Biochemist: How does a small helical binder cover a patch of aromatic and aliphatic side chains while also satisfying the charged and polar groups around it? That is the problem posed by this site on the bacterial 30S ribosomal protein S23.

The target sequence is: MYTDFTQMPVWKKGMDIAVDVFFISNSLPRKEDYALTSQIRRSAESISANISEGFGRAETKDKTMFYKFSRGYETKNHLIYGNLVRYFELEKTQIIIAQIERLIHELNKIIKTLESNLPPTSHP

The starting minibinder is: MSLTLRDLLMYAVKEIGLSTGEAFSLVFDIVETSKDADEAYERLKKALGEAFPEEFKKVLEEYERRRKQ

Predicted structure:
């Protein structure tokens, strides 16, 4: 069991993804400063930020919500777009996307465990 | 064996107590807007405190070298 979120492997993975996105976006043209560069960096940074928020929440449904927000689908979409328009080297983006897919897999396991502990919702 | 930019971000969060978002904002801004690793190091030391480890200078030098690629 983790005593704080900085010990969580998923949090560390989210931090690594944000760093990799920071590096890959360095080469984007200046016209993207307030478009793709800003968008991809914010989405990647939100991965670990949402994991830390989910860890700190007391209520299970709040934890689940933040862990769902942290799965990095928006970052994956930006990487795919950057590939399609030839902004990124394909090999570099494939590495980051693979890390995001592993992160999603681990987060989905955490979410499934949390949801199995929630009260039945058959009758709100 | 060697420290990374993630280790620097973790220092800001764990040792200094910044939120994850604050750490990204501070660290990425400083490394991107500094002229070189020496300036980045001094700015981070000023922001994170005098105990900021000198070992992170190598991390900033590595970022500077990779940015030139």
């Amino acid at each position: 069991m983790y005593t704080d979120f900085t010990q969580m492997p998923v949090w560390k993975k989210g931090m690594d993804i944000a760093v990799d996105v920071f590096f890959i976006s360095n080469s984007l043209p200046r016209k993207e400063d307030y478009a793709l560069t800003s968008q991809i960096r914010r989405s990647a940074e939100s991965i670990s930020a949402n994991i830390s928020e989910g860890f700190g929440r007391a209520e299970t449904k709040d934890k689940t919500m933040f862990y769902k927000f942290s799965r990095g689908y928006e970052t994956k979409n930006h990487l795919i777009y950057g590939n399609l328009v030839r902004y990124f080297e394909l090999e570099k983006t494939q590495i980051i996307i693979a890390q995001i897919e592993r992160l999603i897999h681990e987060l989905n396991k955490i979410i499934k465990t949390l949801e199995s502990n929630l009260p039945p919702t058959s009758h709100p | 064996m060697s420290l990374t930019l993630r280790d620097l971000l973790m220092y800001a969060v764990k040792e200094i107590g910044l939120s994850t978002g604050e750490a990204f904002s501070l660290v990425f801004d400083i490394v991107e807007t500094s002229k070189d690793a020496d300036e980045a190091y001094e700015r981070l030391k000023k922001a994170l405190g005098e105990a900021f480890p000198e070992e992170f200078k190598k991390v900033l030098e590595e970022y500077e070298r990779r940015r030139k690629q």

Structural biologist: The binder's first two helices lie across the target's W11, M15, V19 and F22, with salt bridges to D16 and R41, while its fourth reaches F23. All structures and binding effects here are computed, not measured, and may be mistaken. Each step is compared with the incumbent, the best design so far.

Biochemist: What comes of changing the binder's L to V at position 9 and K to I at position 14?

Structural biologist: The pair comes out far behind in the prediction, with no dependable binding arrangement. In helix 1, L9 rests on the target's M15, while K14 only grazes T6. Valine may be too short, and both newcomers are beta-branched, which helices tend to disfavor, but neither substitution is isolated.

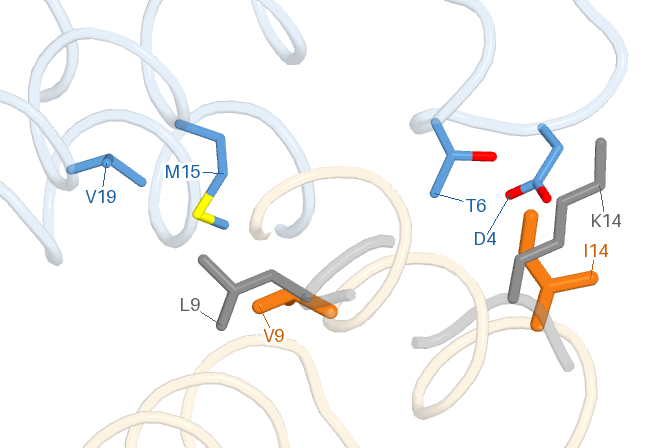
Positions 9 (L to V) and 14 (K to I) near the target's D4, T6, M15 and V19, with old side chains gray, new ones orange and target residues blue. In every panel, a dashed line is a polar contact in that particular model; the text follows the consensus of the predictions, so the two can differ.

Biochemist: And F to L at position 24, with Y to M at position 63?

Structural biologist: This comes out ahead in the prediction and becomes the incumbent. On helix 2, L24 keeps the target's M15 and E45 but gives up A18. On helix 4, M63 keeps F23 but leaves F22. Elsewhere, the binder's R6, M10 and T20 gain contacts as V13 loses W11, so the slimmer side chains may let it settle differently.

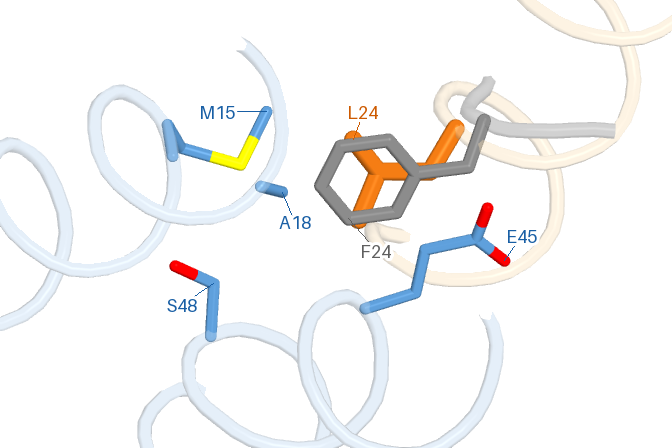
F to L at position 24, beside the target's M15, A18, E45 and S48.

Biochemist: What about G to R at position 21?

Structural biologist: The prediction puts it ahead, so it is kept. Glycine, in helix 2, hardly reaches the target's A49, whereas arginine lies against it and hydrogen-bonds to S46. Those contacts probably explain the gain, perhaps helped by arginine's greater preference for helices.

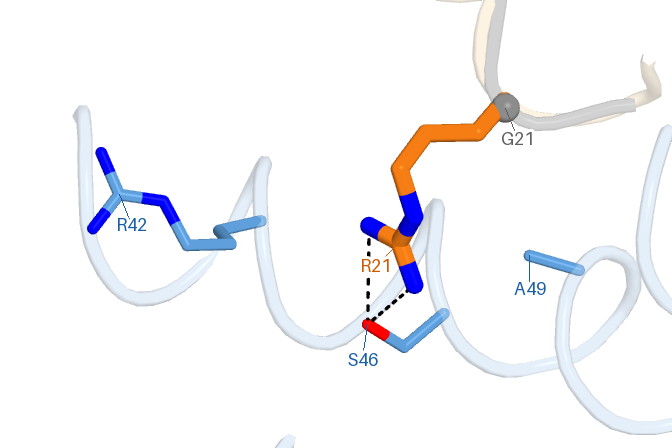
G to R at position 21, with the target's R42, S46 and A49.

Biochemist: Suppose we take R to N at position 6 and R to A at position 21.

Structural biologist: That falls far behind, and the model cannot place the binder reliably. R6 forms a salt bridge with the target's D16, despite the like charge of K12 nearby. Asparagine cannot supply that charge, and alanine cannot replace R21's hydrogen bond to S46. Either loss could matter.

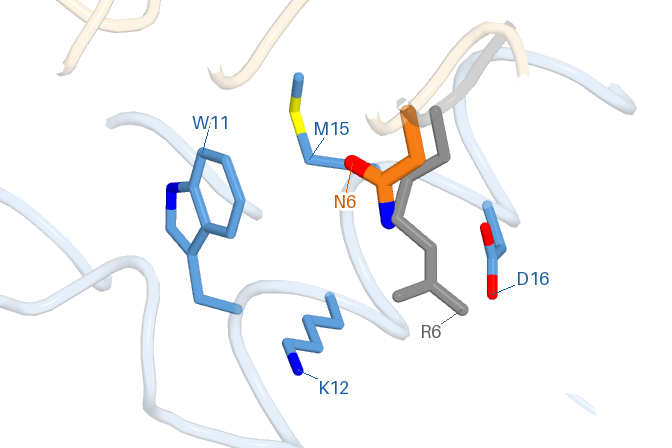
R to N at position 6, near the target's W11, K12, M15 and D16.

Biochemist: How do L to I at position 24 and R to L at position 67 fare?

Structural biologist: They come out behind in the prediction. I24 touches the same target residues as leucine. L67, in helix 4, stays against F23 and N26 and adds F22, but loses arginine's hydrogen bonds to N26. The binder's M10, T20 and F28 also shed contacts, so the cost may be spread around.

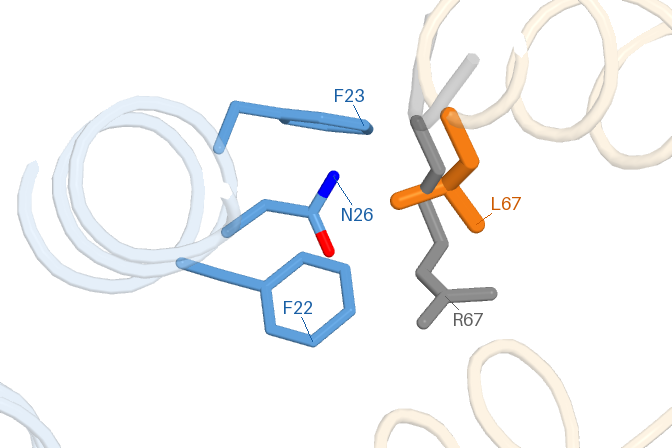
R to L at position 67, beside the target's F22, F23 and N26.

Biochemist: What does F to V at position 28 do?

Structural biologist: On its own, it leaves the design far behind in the prediction, without a credible docked structure. F28 extends from helix 2 to the target's A18, V19, F22 and E45. Valine is hydrophobic too, but presumably much too small to fill that space.

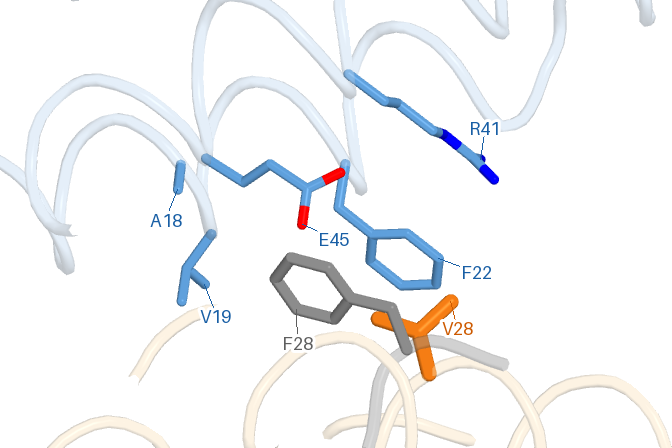
F to V at position 28, among the target's A18, V19, F22, R41 and E45.

Biochemist: Next is L to M at position 5, with D to E at position 29.

Structural biologist: Here the prediction comes out ahead, and both pass into the incumbent. M5, in helix 1, meets the target's V19 just as leucine does. Neither acid at position 29 makes lasting contact, and the binder's R67 loses its side-chain hydrogen bond to N26. The contacts do not explain the gain, though glutamate generally suits a helix better than aspartate.

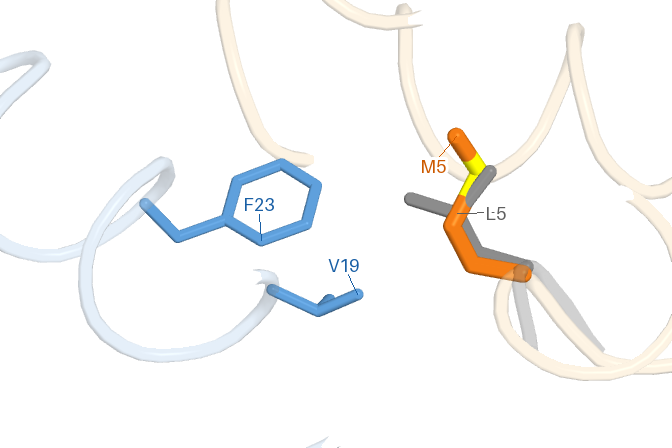
L to M at position 5, near the target's V19 and F23.

Biochemist: And R to E at position 21, together with F to Y at position 28?

Structural biologist: The variant lands far behind, its predicted placement uncertain. Glutamate reverses the charge on the side chain that bonds to the target's S46, not far from the acidic E45. Tyrosine brings a hydroxyl into F28's largely nonpolar surroundings. Either could be responsible.

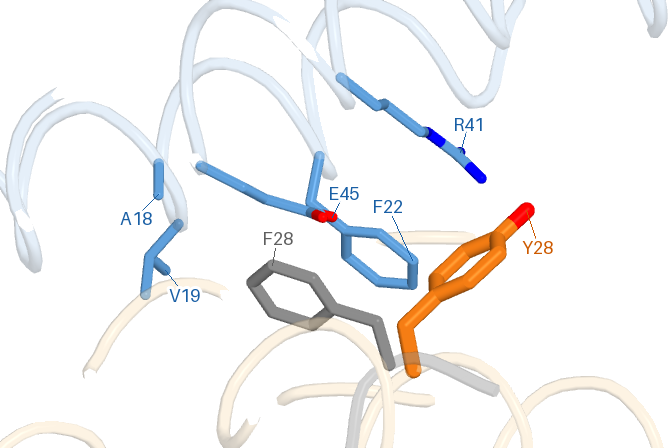
F to Y at position 28, overlaid on the earlier design's pose, with the target's A18, V19, F22, R41 and E45.

Biochemist: What happens with V to A at position 31 and E to L at position 32?

Structural biologist: In the prediction, they come out behind. Both sit in helix 2, against the target's F22. A31 now only brushes that ring, while L32 keeps the contact but forfeits the salt bridge to R41. The binder's R6 also loses M15. Thinner packing and the missing charge pair are both plausible causes.

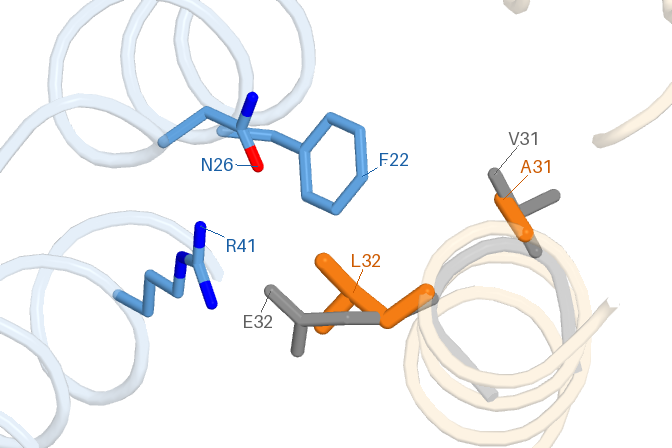
V to A at position 31 and E to L at position 32, with the target's F22, N26 and R41.

Biochemist: How about M to Q at position 10?

Structural biologist: It comes out level, so the incumbent stays. Methionine, in helix 1, touches the target's T6, W11 and K12. Glutamine drops K12 but hydrogen-bonds to the backbone of T6, and the binder's V13 gains contact with T6. This spot seems to accept a polar group.

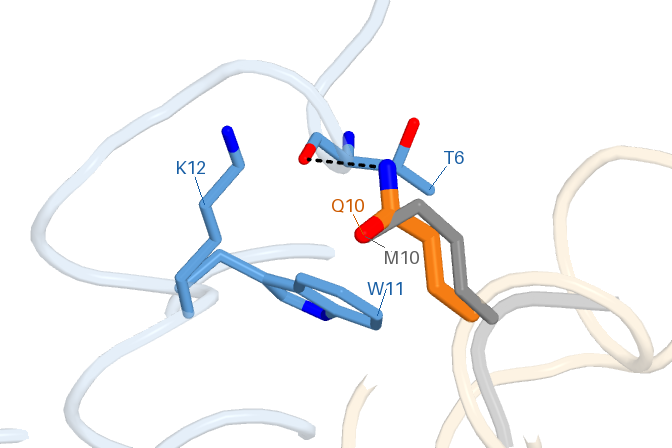
M to Q at position 10, beside the target's T6, W11 and K12.

Biochemist: Take R to W at position 6 with T to I at position 20.

Structural biologist: These come out far behind in the prediction, and no trustworthy complex emerges. Tryptophan cannot form R6's salt bridge to the target's D16. T20, in helix 2, sits against S48 and A49 and hydrogen-bonds to W11 and S52, which isoleucine's side chain cannot do. Extra hydrophobic bulk appears a poor exchange for at least one of these polar groups.

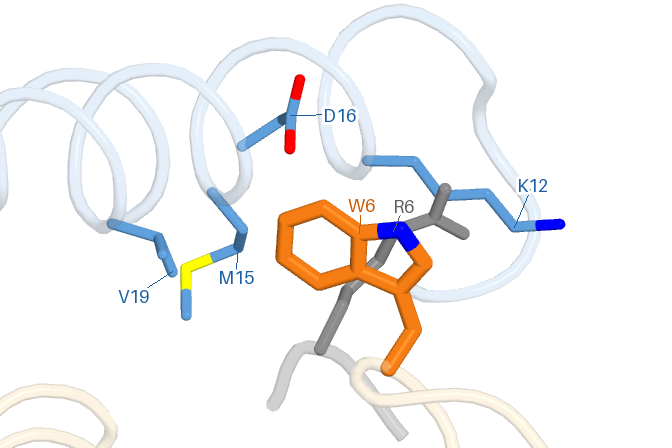
R to W at position 6, near the target's K12, M15, D16 and V19.

Biochemist: What of F to L at position 28 and M to Y at position 63?

Structural biologist: The prediction places them far behind. Of phenylalanine's target partners, L28 retains only F22. Y63 adds F22 and a hydrogen bond to N26, but the binder's R6, V31 and R67 lose contacts. Given the valine result, I suspect mainly the missing ring at position 28.

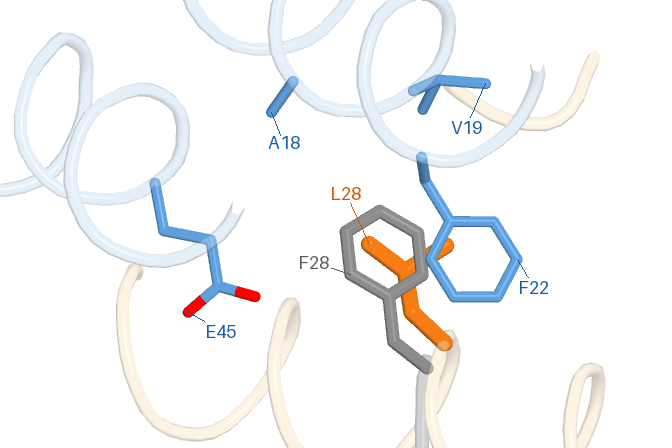
F to L at position 28, among the target's A18, V19, F22 and E45.

Biochemist: And M to F at position 63, alone?

Structural biologist: It comes out about even, and methionine remains. Phenylalanine reaches the target's F22 as well as F23, yet brings no predicted advantage. More contact need not mean a better design.

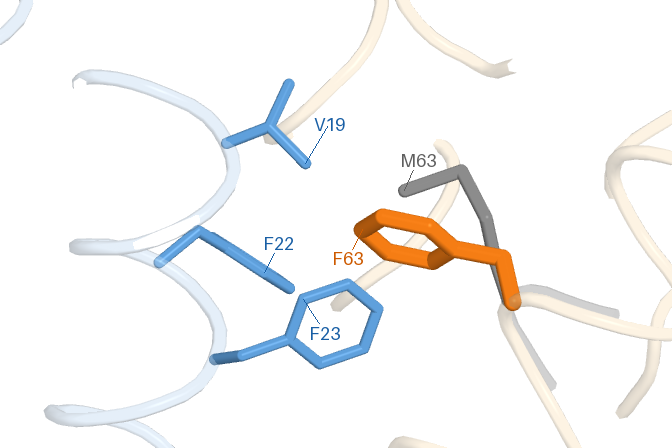
M to F at position 63, with the target's V19, F22 and F23.

Biochemist: Now consider L to Q at position 9 and R to Y at position 21.

Structural biologist: That design trails far behind in the prediction and finds no convincing position on the target. Glutamine puts a polar amide where leucine covers M15, and tyrosine puts a rigid ring where arginine reaches S46. Their separate effects are unknown.

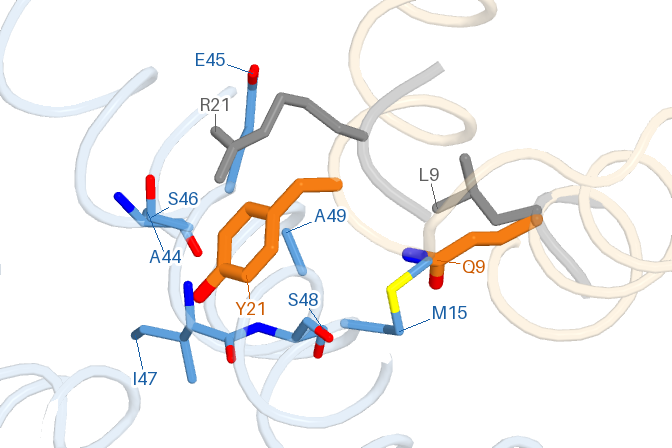
L to Q at position 9 and R to Y at position 21, overlaid on the earlier design's pose, near the target's M15, E45, S46 and A49.

Biochemist: Where do M to I at position 10 and R to M at position 66 leave us?

Structural biologist: Level in the prediction, with the incumbent unchanged. I10 touches only the target's W11, while the binder's V13 picks up T6 and R6's charge no longer sits close to K12. M66, in helix 4, leans on F23 as arginine does, suggesting that this contact needs no charge.

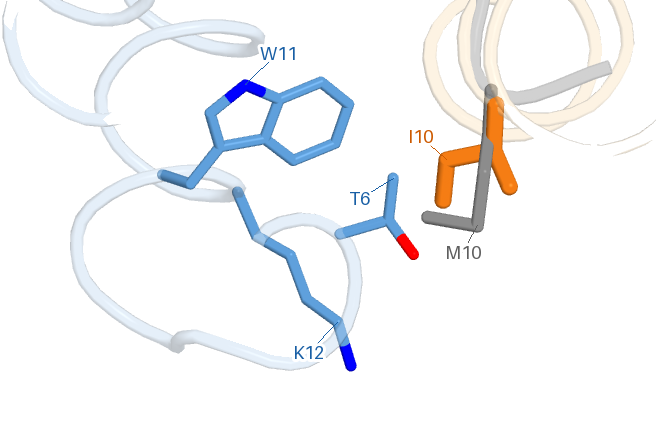
M to I at position 10, beside the target's T6, W11 and K12.

Biochemist: And M to R at position 63, with R to I at position 67?

Structural biologist: Together they come out behind in the prediction. R63 still meets the target's F23, but I67 trades F22 and N26 for F23, losing the backbone hydrogen bond to N26. The binder's R6 loses M15 too. As with leucine at position 67, weaker engagement of N26 may contribute.

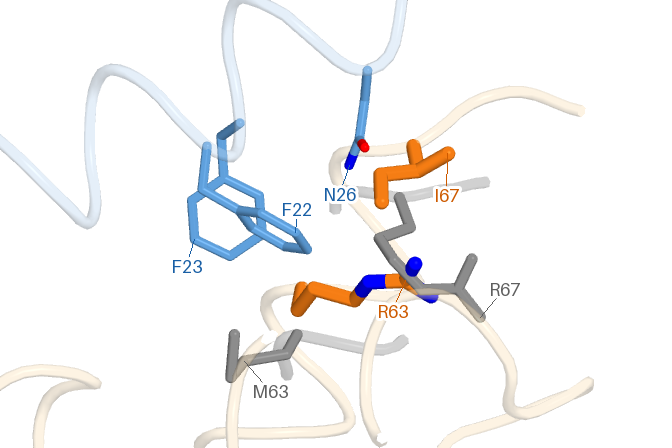
M to R at position 63 and R to I at position 67, near the target's F22, F23 and N26.

Biochemist: Which design is best overall?

Structural biologist: The one carrying M5, R21, L24, E29 and M63. It comes out far ahead of the start in the prediction, with a confidently modelled interface.

Its sequence is: MSLTMRDLLMYAVKEIGLSTREALSLVFEIVETSKDADEAYERLKKALGEAFPEEFKKVLEEMERRRKQ

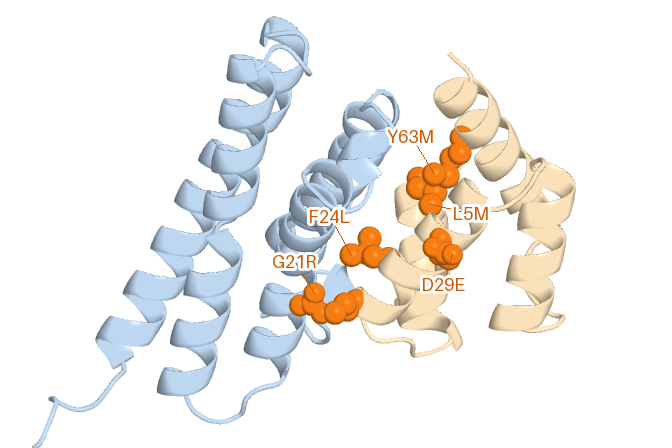
The whole final complex, with the target pale blue, the binder pale orange and side chains that differ from the start as orange spheres.

Biochemist: So what does this target want from a binder?

Structural biologist: The predictions favor a hydrophobic center, with the binder's F28 against the target's A18, V19 and F22, L9 and L24 on M15, and V31 on F22. Around it they favor matched polar partners: binder R6 for D16, T20 for W11 and S52, R21 for S46, E32 for R41 and R67 for N26. The evidence is clearest for F28 and R21, since the others change only in pairs. Positions 10 and 66 look tolerant, and position 63 takes methionine or phenylalanine about equally well. The predictions argue against shrinking position 28, making position 9 shorter or polar, and trading those salt bridges and hydrogen bonds for hydrophobic bulk.